Designing a minibinder against a VRR-NUC domain

The target is a bacterial VRR-NUC domain-containing protein. The binding site spans several strands, the neighbouring loops and part of a helix.

Target sequence: MSRWARRADANQMPIVQALRAAGCQVVPTHTVGQGFPDLVVKFGSRVMLLEIKDPAKPPSARKLTPAQAEFHEAWSGVIYVVETPEEAVRIATDSLFEAR

The starting design is a helical minibinder of 77 residues: SELSKEAKKTLKKIEKLGKKLKKMKKNGASREAKMEVALKIMDLLFDFGEKAGDNVDAFEDAVVKFLRIVYKAATNQ

In silico complex, binder last:
């Protein structure tokens, strides 16, 4: 069973709702596939990518796939891994996370 | 419904950047240079989404098409 398909259904909506309530524009990207992150997020002039991991899952199920790891390394400073709505909003709206 | 002139203009900008990004990958451009173009593509996709209005199909098609180009530029595919 695809990891990204399951995560898009179960854990994503609370994070998306919190980001939008905080003033972010959010595009869910489940249809892109191929190891692409779960969300594209814009806050002000800042665009970022969020990979969502479900904290209710065992640590092994929360690891990046090889495809995700390759993409994360190539685009470090743009992609963030988040598990909770509060974490996502903090990263998206806090100027300390802007550069890189 | 049909795309507005504004939406079509934004889509053309995204198309040009997509071609540029593919060429940059082919020519071995730096990660930083490719990331800058990829971020512009994603920013313009938000603008296109607003201008496309209720044309969800056009927006979703653009998201899939151009984010796959971004992904390929960041990987060896």
């Amino acid at each position: 069973m695809s990891r990204w398909a399951r995560r898009a259904d179960a854990n994503q909506m609370p994070i998306v709702q919190a980001l939008r309530a905080a003033g972010c524009q959010v595009v869910p990207t489940h249809t892109v596939g191929q190891g692409f992150p779960d969300l594209v997020v814009k806050f002000g002039s800042r665009v970022m990518l969020l990979e969502i991991k479900d904290p209710a899952k065992p640590p092994s199920a929360r690891k990046l796939t090889p495809a995700q790891a390759e993409f994360h390394e190539a685009w470090s400073g743009v992609i963030y891994v988040v598990e909770t709505p509060e974490e996502a909003v903090r990263i998206a709206t806090d100027s300390l996370f802007e550069a890189r | 419904s049909e795309l507005s002139k504004e939406a079509k203009k934004t889509l053309k900008k995204i198309e040009k950047l997509g071609k540029k990004l593919k060429k940059m990958k082919k020519n071995g451009a730096s990660r930083e240079a490719k990331m800058e173009v990829a971020l512009k593509i994603m920013d313009l996709l938000f603008d296109f989404g607003e201008k496309a209005g209720d044309n969800v199909d056009a927006f979703e098609d653009a998201v899939v098409k151009f984010l796959r180009i971004v992904y390929k530029a960041a990987t060896n595919q």

All structures and outcomes here are computed, with predicted complexes judged at their interface, and none is measured. Each mutant is compared with the parent, the best design so far. Edited residues always belong to the binder, whose second helix carries positions 31 to 49 and whose third carries 60 to 74.

Q: What happens with isoleucine in place of Arg31, valine in place of Phe46 and phenylalanine in place of Tyr71?

A: The mutant underperforms badly in silico, with no reliable placement. The parent's Arg31 and Tyr71 hydrogen-bond to the target backbone at Ala74 and Gln34, which neither new side chain can do. Valine is also probably too small to cover the target strands beneath Phe46.

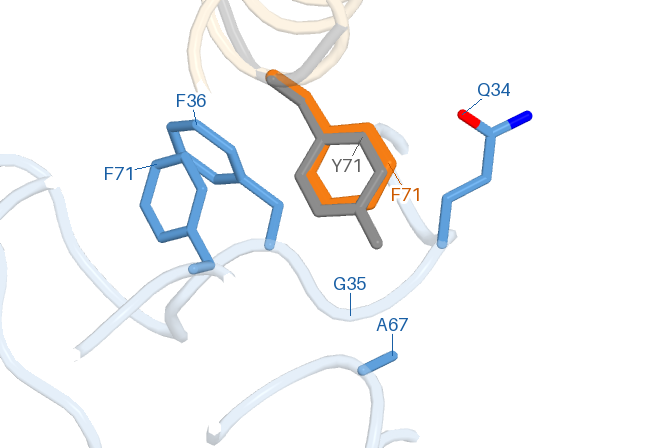
Phenylalanine (orange) in place of Tyr71 (gray), near target Gln34, Phe36 and Phe71 (blue). The close-ups each come from a single predicted structure, whose polar contacts are dashed; some don't hold up in repeat predictions, and the text doesn't count them.

Q: What about methionine in place of Asp43 and serine in place of Ala74?

A: The modelled interface deteriorates sharply. The salt bridge from Asp43 to target Lys42 disappears, and polar serine leaves the target's Phe71 and Trp75, where alanine rested. The binder shifts, and its Tyr71 loses its aromatic packing.

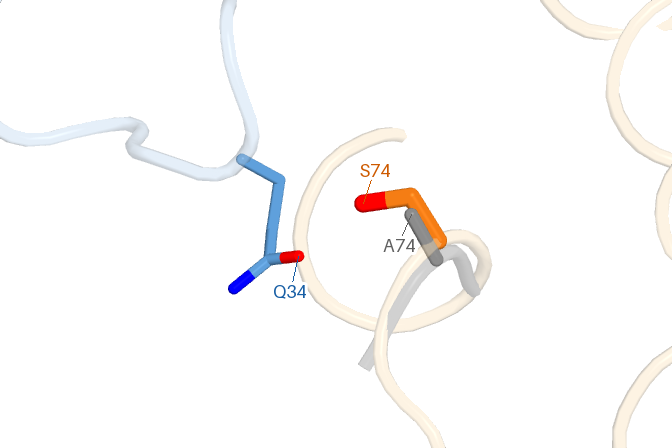
Serine in place of Ala74, with target Gln34.

Q: How do arginine in place of Ala38 and glutamate in place of Leu67 fare?

A: They underperform by a wide margin in silico. The binder moves, position 38 trades target Trp75 for Gln34, and position 67 loses target Phe36. Both edits put charge against greasy surface, a likely cost.

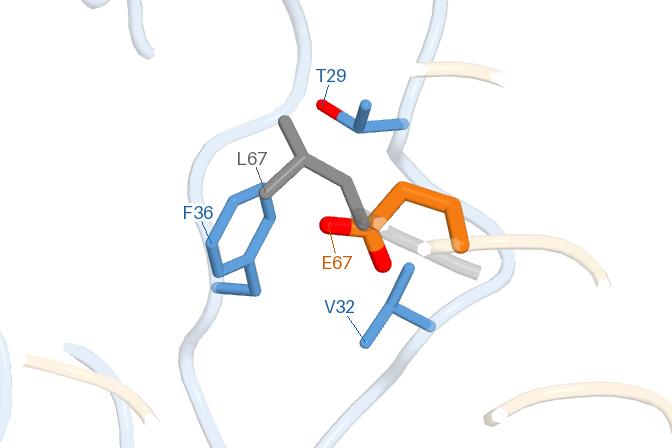
Glutamate in place of Leu67, with target Thr29, Val32 and Phe36.

Q: What follows from lysine in place of both Arg31 and Met35?

A: The mutant outperforms the parent in silico and replaces it. Lys31 gives up arginine's hydrogen bond to target Ala74. Lys35 still packs on target Trp75, as its long hydrocarbon stem allows, and adds a hydrogen bond to the backbone of target Arg100. The pose shifts too, so neither edit can take sole credit.

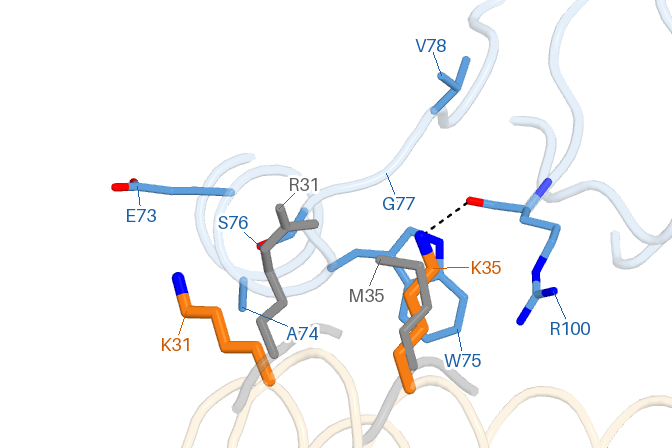
Lysines in place of Arg31 and Met35, with target Ala74, Trp75 and Arg100.

Q: And glutamate in place of Gly49, with glutamine in place of Tyr71?

A: The modelled interface improves, and this becomes the parent. Glutamine keeps tyrosine's hydrogen bond to the target's Gln34 backbone and its packing on Phe36 and Phe71, though the bond to Ala67 goes. Glu49 only grazes the target but may steady the helix better than glycine.

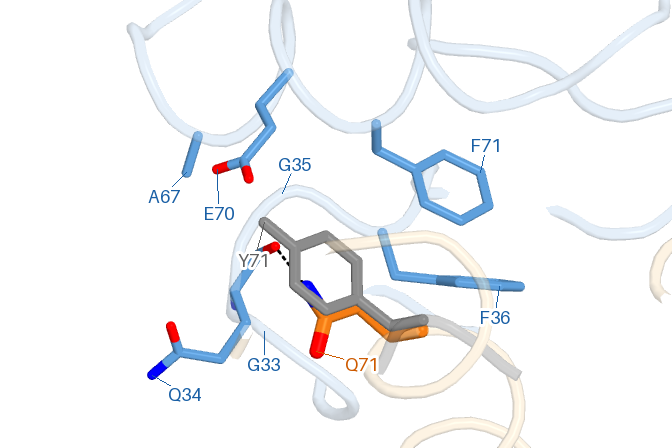
Glutamine in place of Tyr71, with target Gln34, Phe36 and Phe71.

Q: What do methionine in place of Leu39 and isoleucine in place of Val70 do?

A: The modelled interface holds level, so the parent stays. Position 39 keeps target Trp75 and exchanges Arg100 for Val47, while position 70 remains marginal. Both edits preserve hydrophobic character.

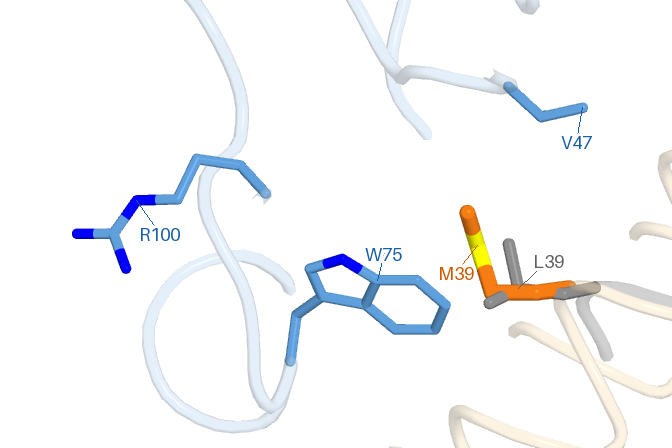
Methionine in place of Leu39, with target Val47, Trp75 and Arg100.

Q: What comes of alanine in place of Lys35, valine in place of Ala38 and tyrosine in place of Thr75?

A: The mutant underperforms heavily in silico. Val38 still meets target Trp75, but Ala35 is too short to retain lysine's packing and hydrogen bond. Bulky tyrosine, in the loop after the third helix, loses threonine's contacts with target Glu70 and Phe71.

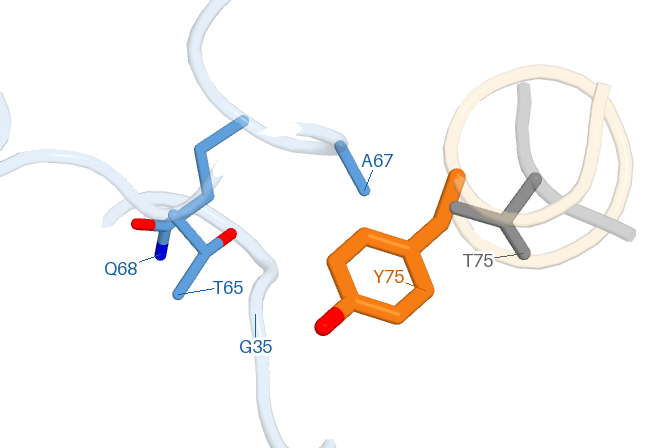
Tyrosine in place of Thr75, with target Gly35 and Ala67.

Q: How does the design respond to tyrosine in place of Phe46 and alanine in place of Val70?

A: The modelled interface deteriorates severely, leaving no dependable pose. Phe46 lay across target Gln25 to Val27 and Val40 to Lys42, where an added hydroxyl may fit poorly. Val70 only brushed target Phe36, though shrinking it could disturb the binder's own packing.

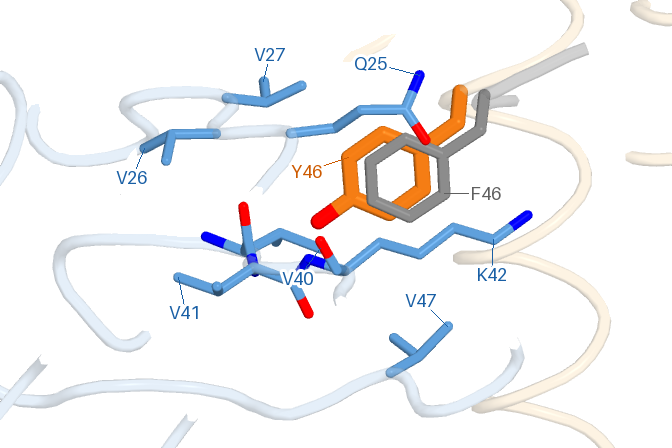
Tyrosine in place of Phe46, with target Val27, Val40 and Lys42.

Q: What about phenylalanine in place of Asp43 and arginine in place of Gln71?

A: The mutant ties in silico and is set aside. Phe43 replaces the salt bridge with packing on target Lys42, Ser45 and Val47. Arg71 keeps the bond to target Gln34 and forms a salt bridge with Glu70, but loses Phe36. Gains and losses may cancel.

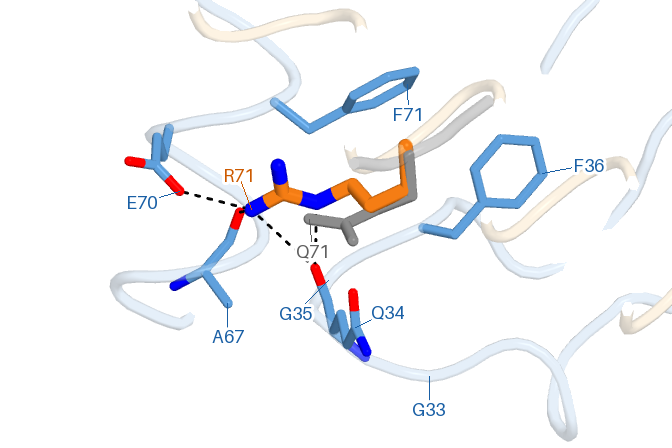
Arginine in place of Gln71, with target Gln34, Glu70 and Phe71.

Q: What results from leucine in place of Glu49 and isoleucine in place of Val64?

A: The modelled interface deteriorates greatly. Both positions were peripheral, but in a different pose Leu49 packs on target Val47, and Ile64 moves from target Thr31 and Val32 to Val27. Extra greasy surface may encourage a poorer arrangement.

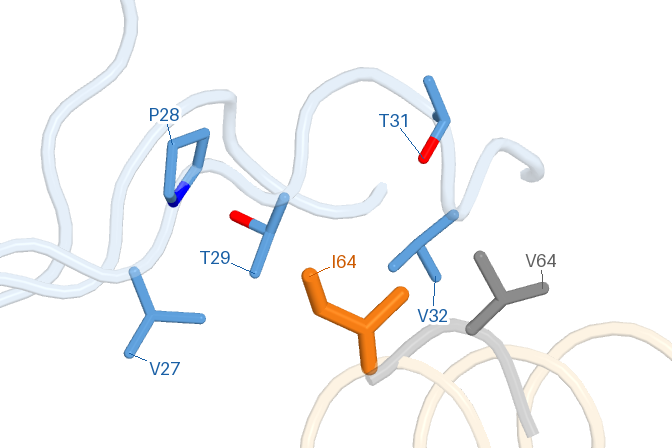
Isoleucine in place of Val64, with target Val27, Thr31 and Val32.

Q: How does tyrosine in place of Phe46 fare alongside leucine in place of Gln71?

A: In silico, it underperforms by a long way. Tyr46 hydrogen-bonds to the target backbone from Val40 to Lys42 but loses packing on Val26 and Val41. Leucine cannot make glutamine's bond to target Gln34 and also loses Phe71. Both mutants carrying Tyr46 do poorly, which casts suspicion on the hydroxyl without isolating it.

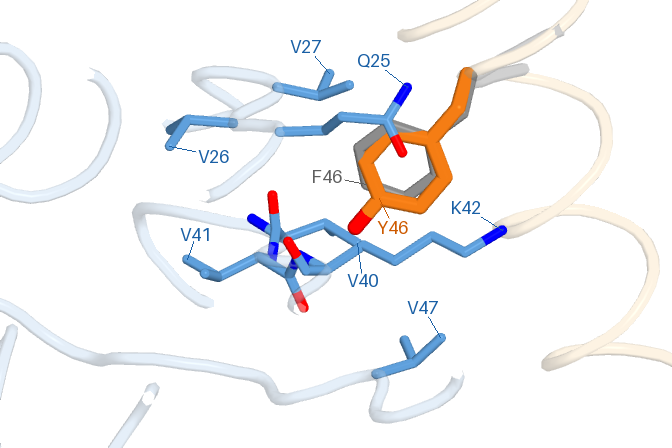
Tyrosine in place of Phe46, with target Val40, Val41 and Lys42.

Q: What happens with methionine in place of both Leu39 and Leu67?

A: The modelled interface is essentially unchanged, and the parent stands. Met39 again meets target Val47 and Trp75. Met67 loses target Thr29 but keeps Val32 and Phe36, suggesting that a flexible hydrophobic chain can substitute for leucine.

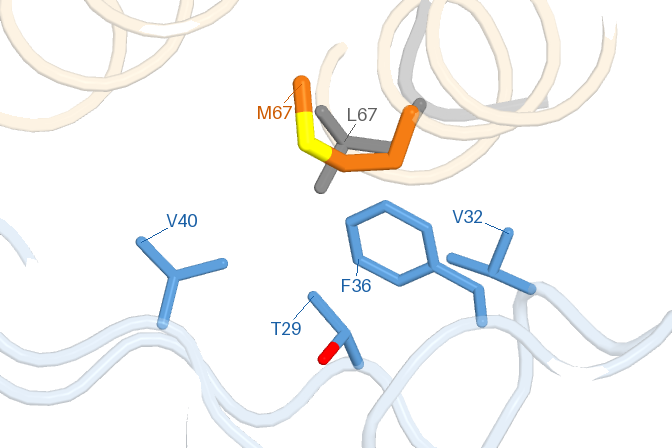
Methionine in place of Leu67, with target Thr29, Val32 and Phe36.

Q: And tryptophan in place of Phe46, with phenylalanine in place of Glu49?

A: This mutant underperforms drastically in silico. Trp46 abandons phenylalanine's patch for target Val47, Leu49, Trp75 and Arg100, while Phe49 settles on target Val40 and Val47. The shift pulls binder Lys35 and Ala38 off target Trp75. The larger rings probably cannot fit the parent's pose.

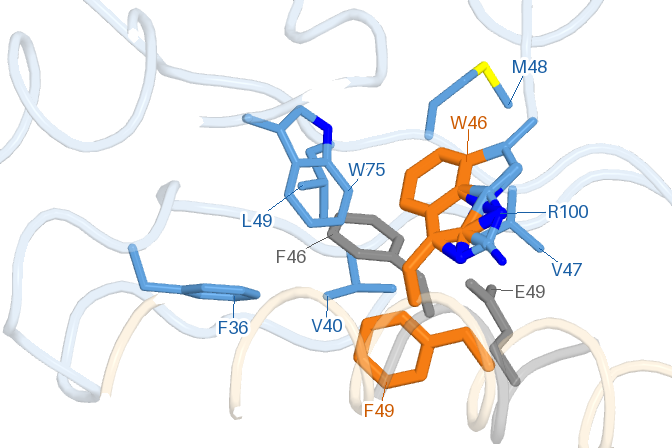
Tryptophan in place of Phe46 and phenylalanine in place of Glu49, with target Val40, Val47 and Trp75.

Q: What do arginine in place of Leu39 and proline in place of Glu49 bring?

A: The modelled interface deteriorates steeply, and no trustworthy pose emerges. Arginine puts a positive charge where leucine packed against target Trp75 and the likewise positive Arg100. Proline may distort the helix that carries Phe46.

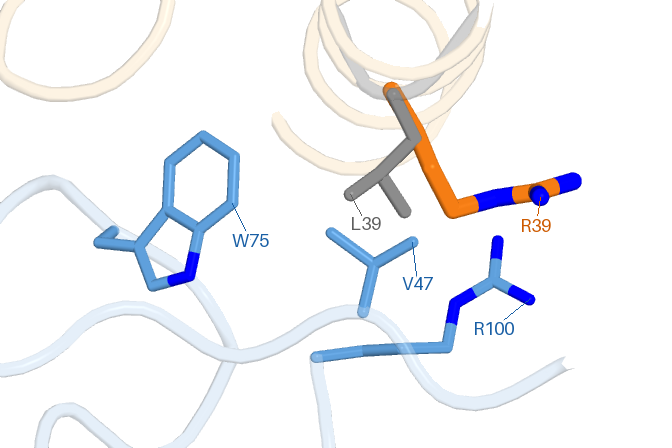
Arginine in place of Leu39, with target Val47, Trp75 and Arg100.

Q: What about isoleucine in place of Leu39 and methionine in place of Leu67?

A: The mutant matches the parent in silico and is not kept. Ile39 retains target Trp75 and Arg100, and Met67 again holds target Val32 and Phe36. Both sites seem to tolerate these modest changes of hydrophobic shape.

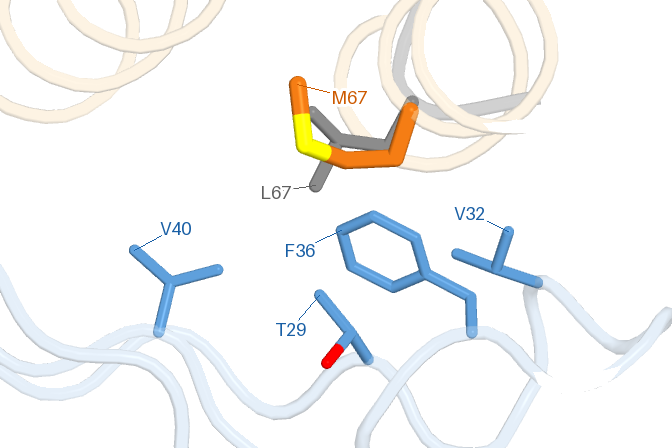
Methionine in place of Leu67, with target Val32 and Phe36.

Q: What follows from isoleucine in place of Leu39, valine in place of Asp43 and asparagine in place of Glu60?

A: The mutant outperforms in silico and becomes the parent. Ile39 trades target Arg100 for Val47 while keeping Trp75. Val43 packs on target Lys42, so the salt bridge is dispensable. Binder Lys31 and Lys35 gain hydrogen bonds to the target backbone at Glu73 and Ser76. Position 60 has no stable contact before or after, so contacts cannot explain any part it plays.

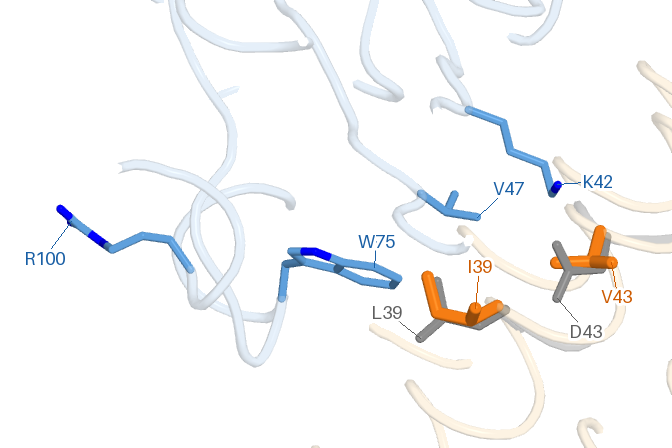
Isoleucine in place of Leu39 and valine in place of Asp43, with target Lys42, Val47 and Trp75.

Q: How do alanine in place of Val64, isoleucine in place of Leu67 and glutamine in place of Val70 fare?

A: The modelled interface deteriorates dramatically, with no credible placement. Val64 rested on target Thr31, and Leu67 on Thr29, Val32 and Phe36. Shortening one and moving the other's branch toward the backbone may spoil that fit, while Gln70 brings polarity near target Phe36 and Trp75.

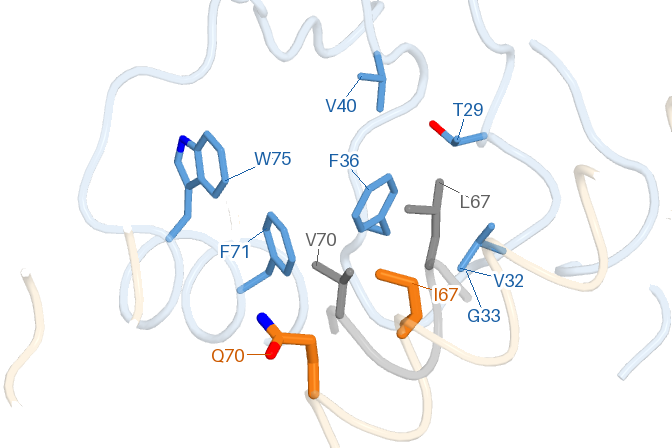
Isoleucine in place of Leu67 and glutamine in place of Val70, with target Val32, Phe36 and Trp75.

The best design overall carries Lys31, Lys35, Ile39, Val43, Glu49, Asn60 and Gln71. It far outperforms the starting design in silico, with a confidently predicted interface.

Its sequence is: SELSKEAKKTLKKIEKLGKKLKKMKKNGASKEAKKEVAIKIMVLLFDFEEKAGDNVDAFNDAVVKFLRIVQKAATNQ

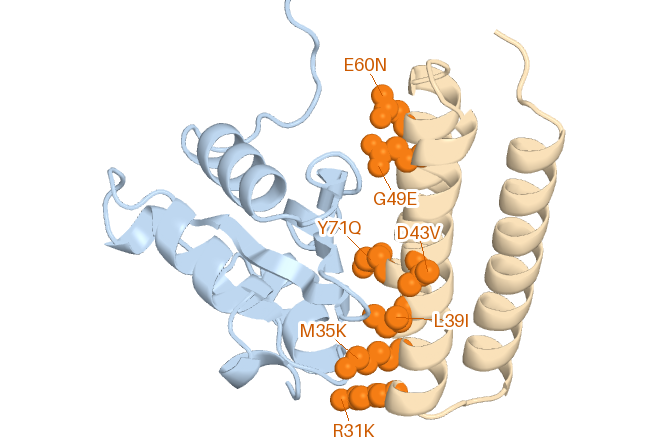
The final complex, with the target pale blue, the binder pale orange and side chains that differ from the start as orange spheres.

The predictions favor a hydrophobic centre on two binder helices. Phe46 covers the target strands around Val27 and Val40, and every mutant replacing it does far worse, though always with other edits. Binder Met42 packs on target Phe36, Val40, Val47 and Leu49, while binder Phe59 and Val63 meet Val27. Position 39 suits leucine, isoleucine or methionine beside target Trp75, and position 67 suits leucine or methionine against target Val32 and Phe36. Small Ala38, Ala74 and Thr75 lie against the target's aromatic rings.

Around that centre, the predictions favor hydrogen bonds to the target backbone: from Lys31 and Lys35 to Glu73 and Ser76, from Arg68 to Thr31 and Val32, and from a donor such as glutamine at 71 to Gln34. Position 43 can simply pack on target Lys42. With the caution that edits came in groups, the predictions argue against charge at 38, 39 or 67, proline or large hydrophobic side chains at 49, and losing the hydrogen-bond donor at 71.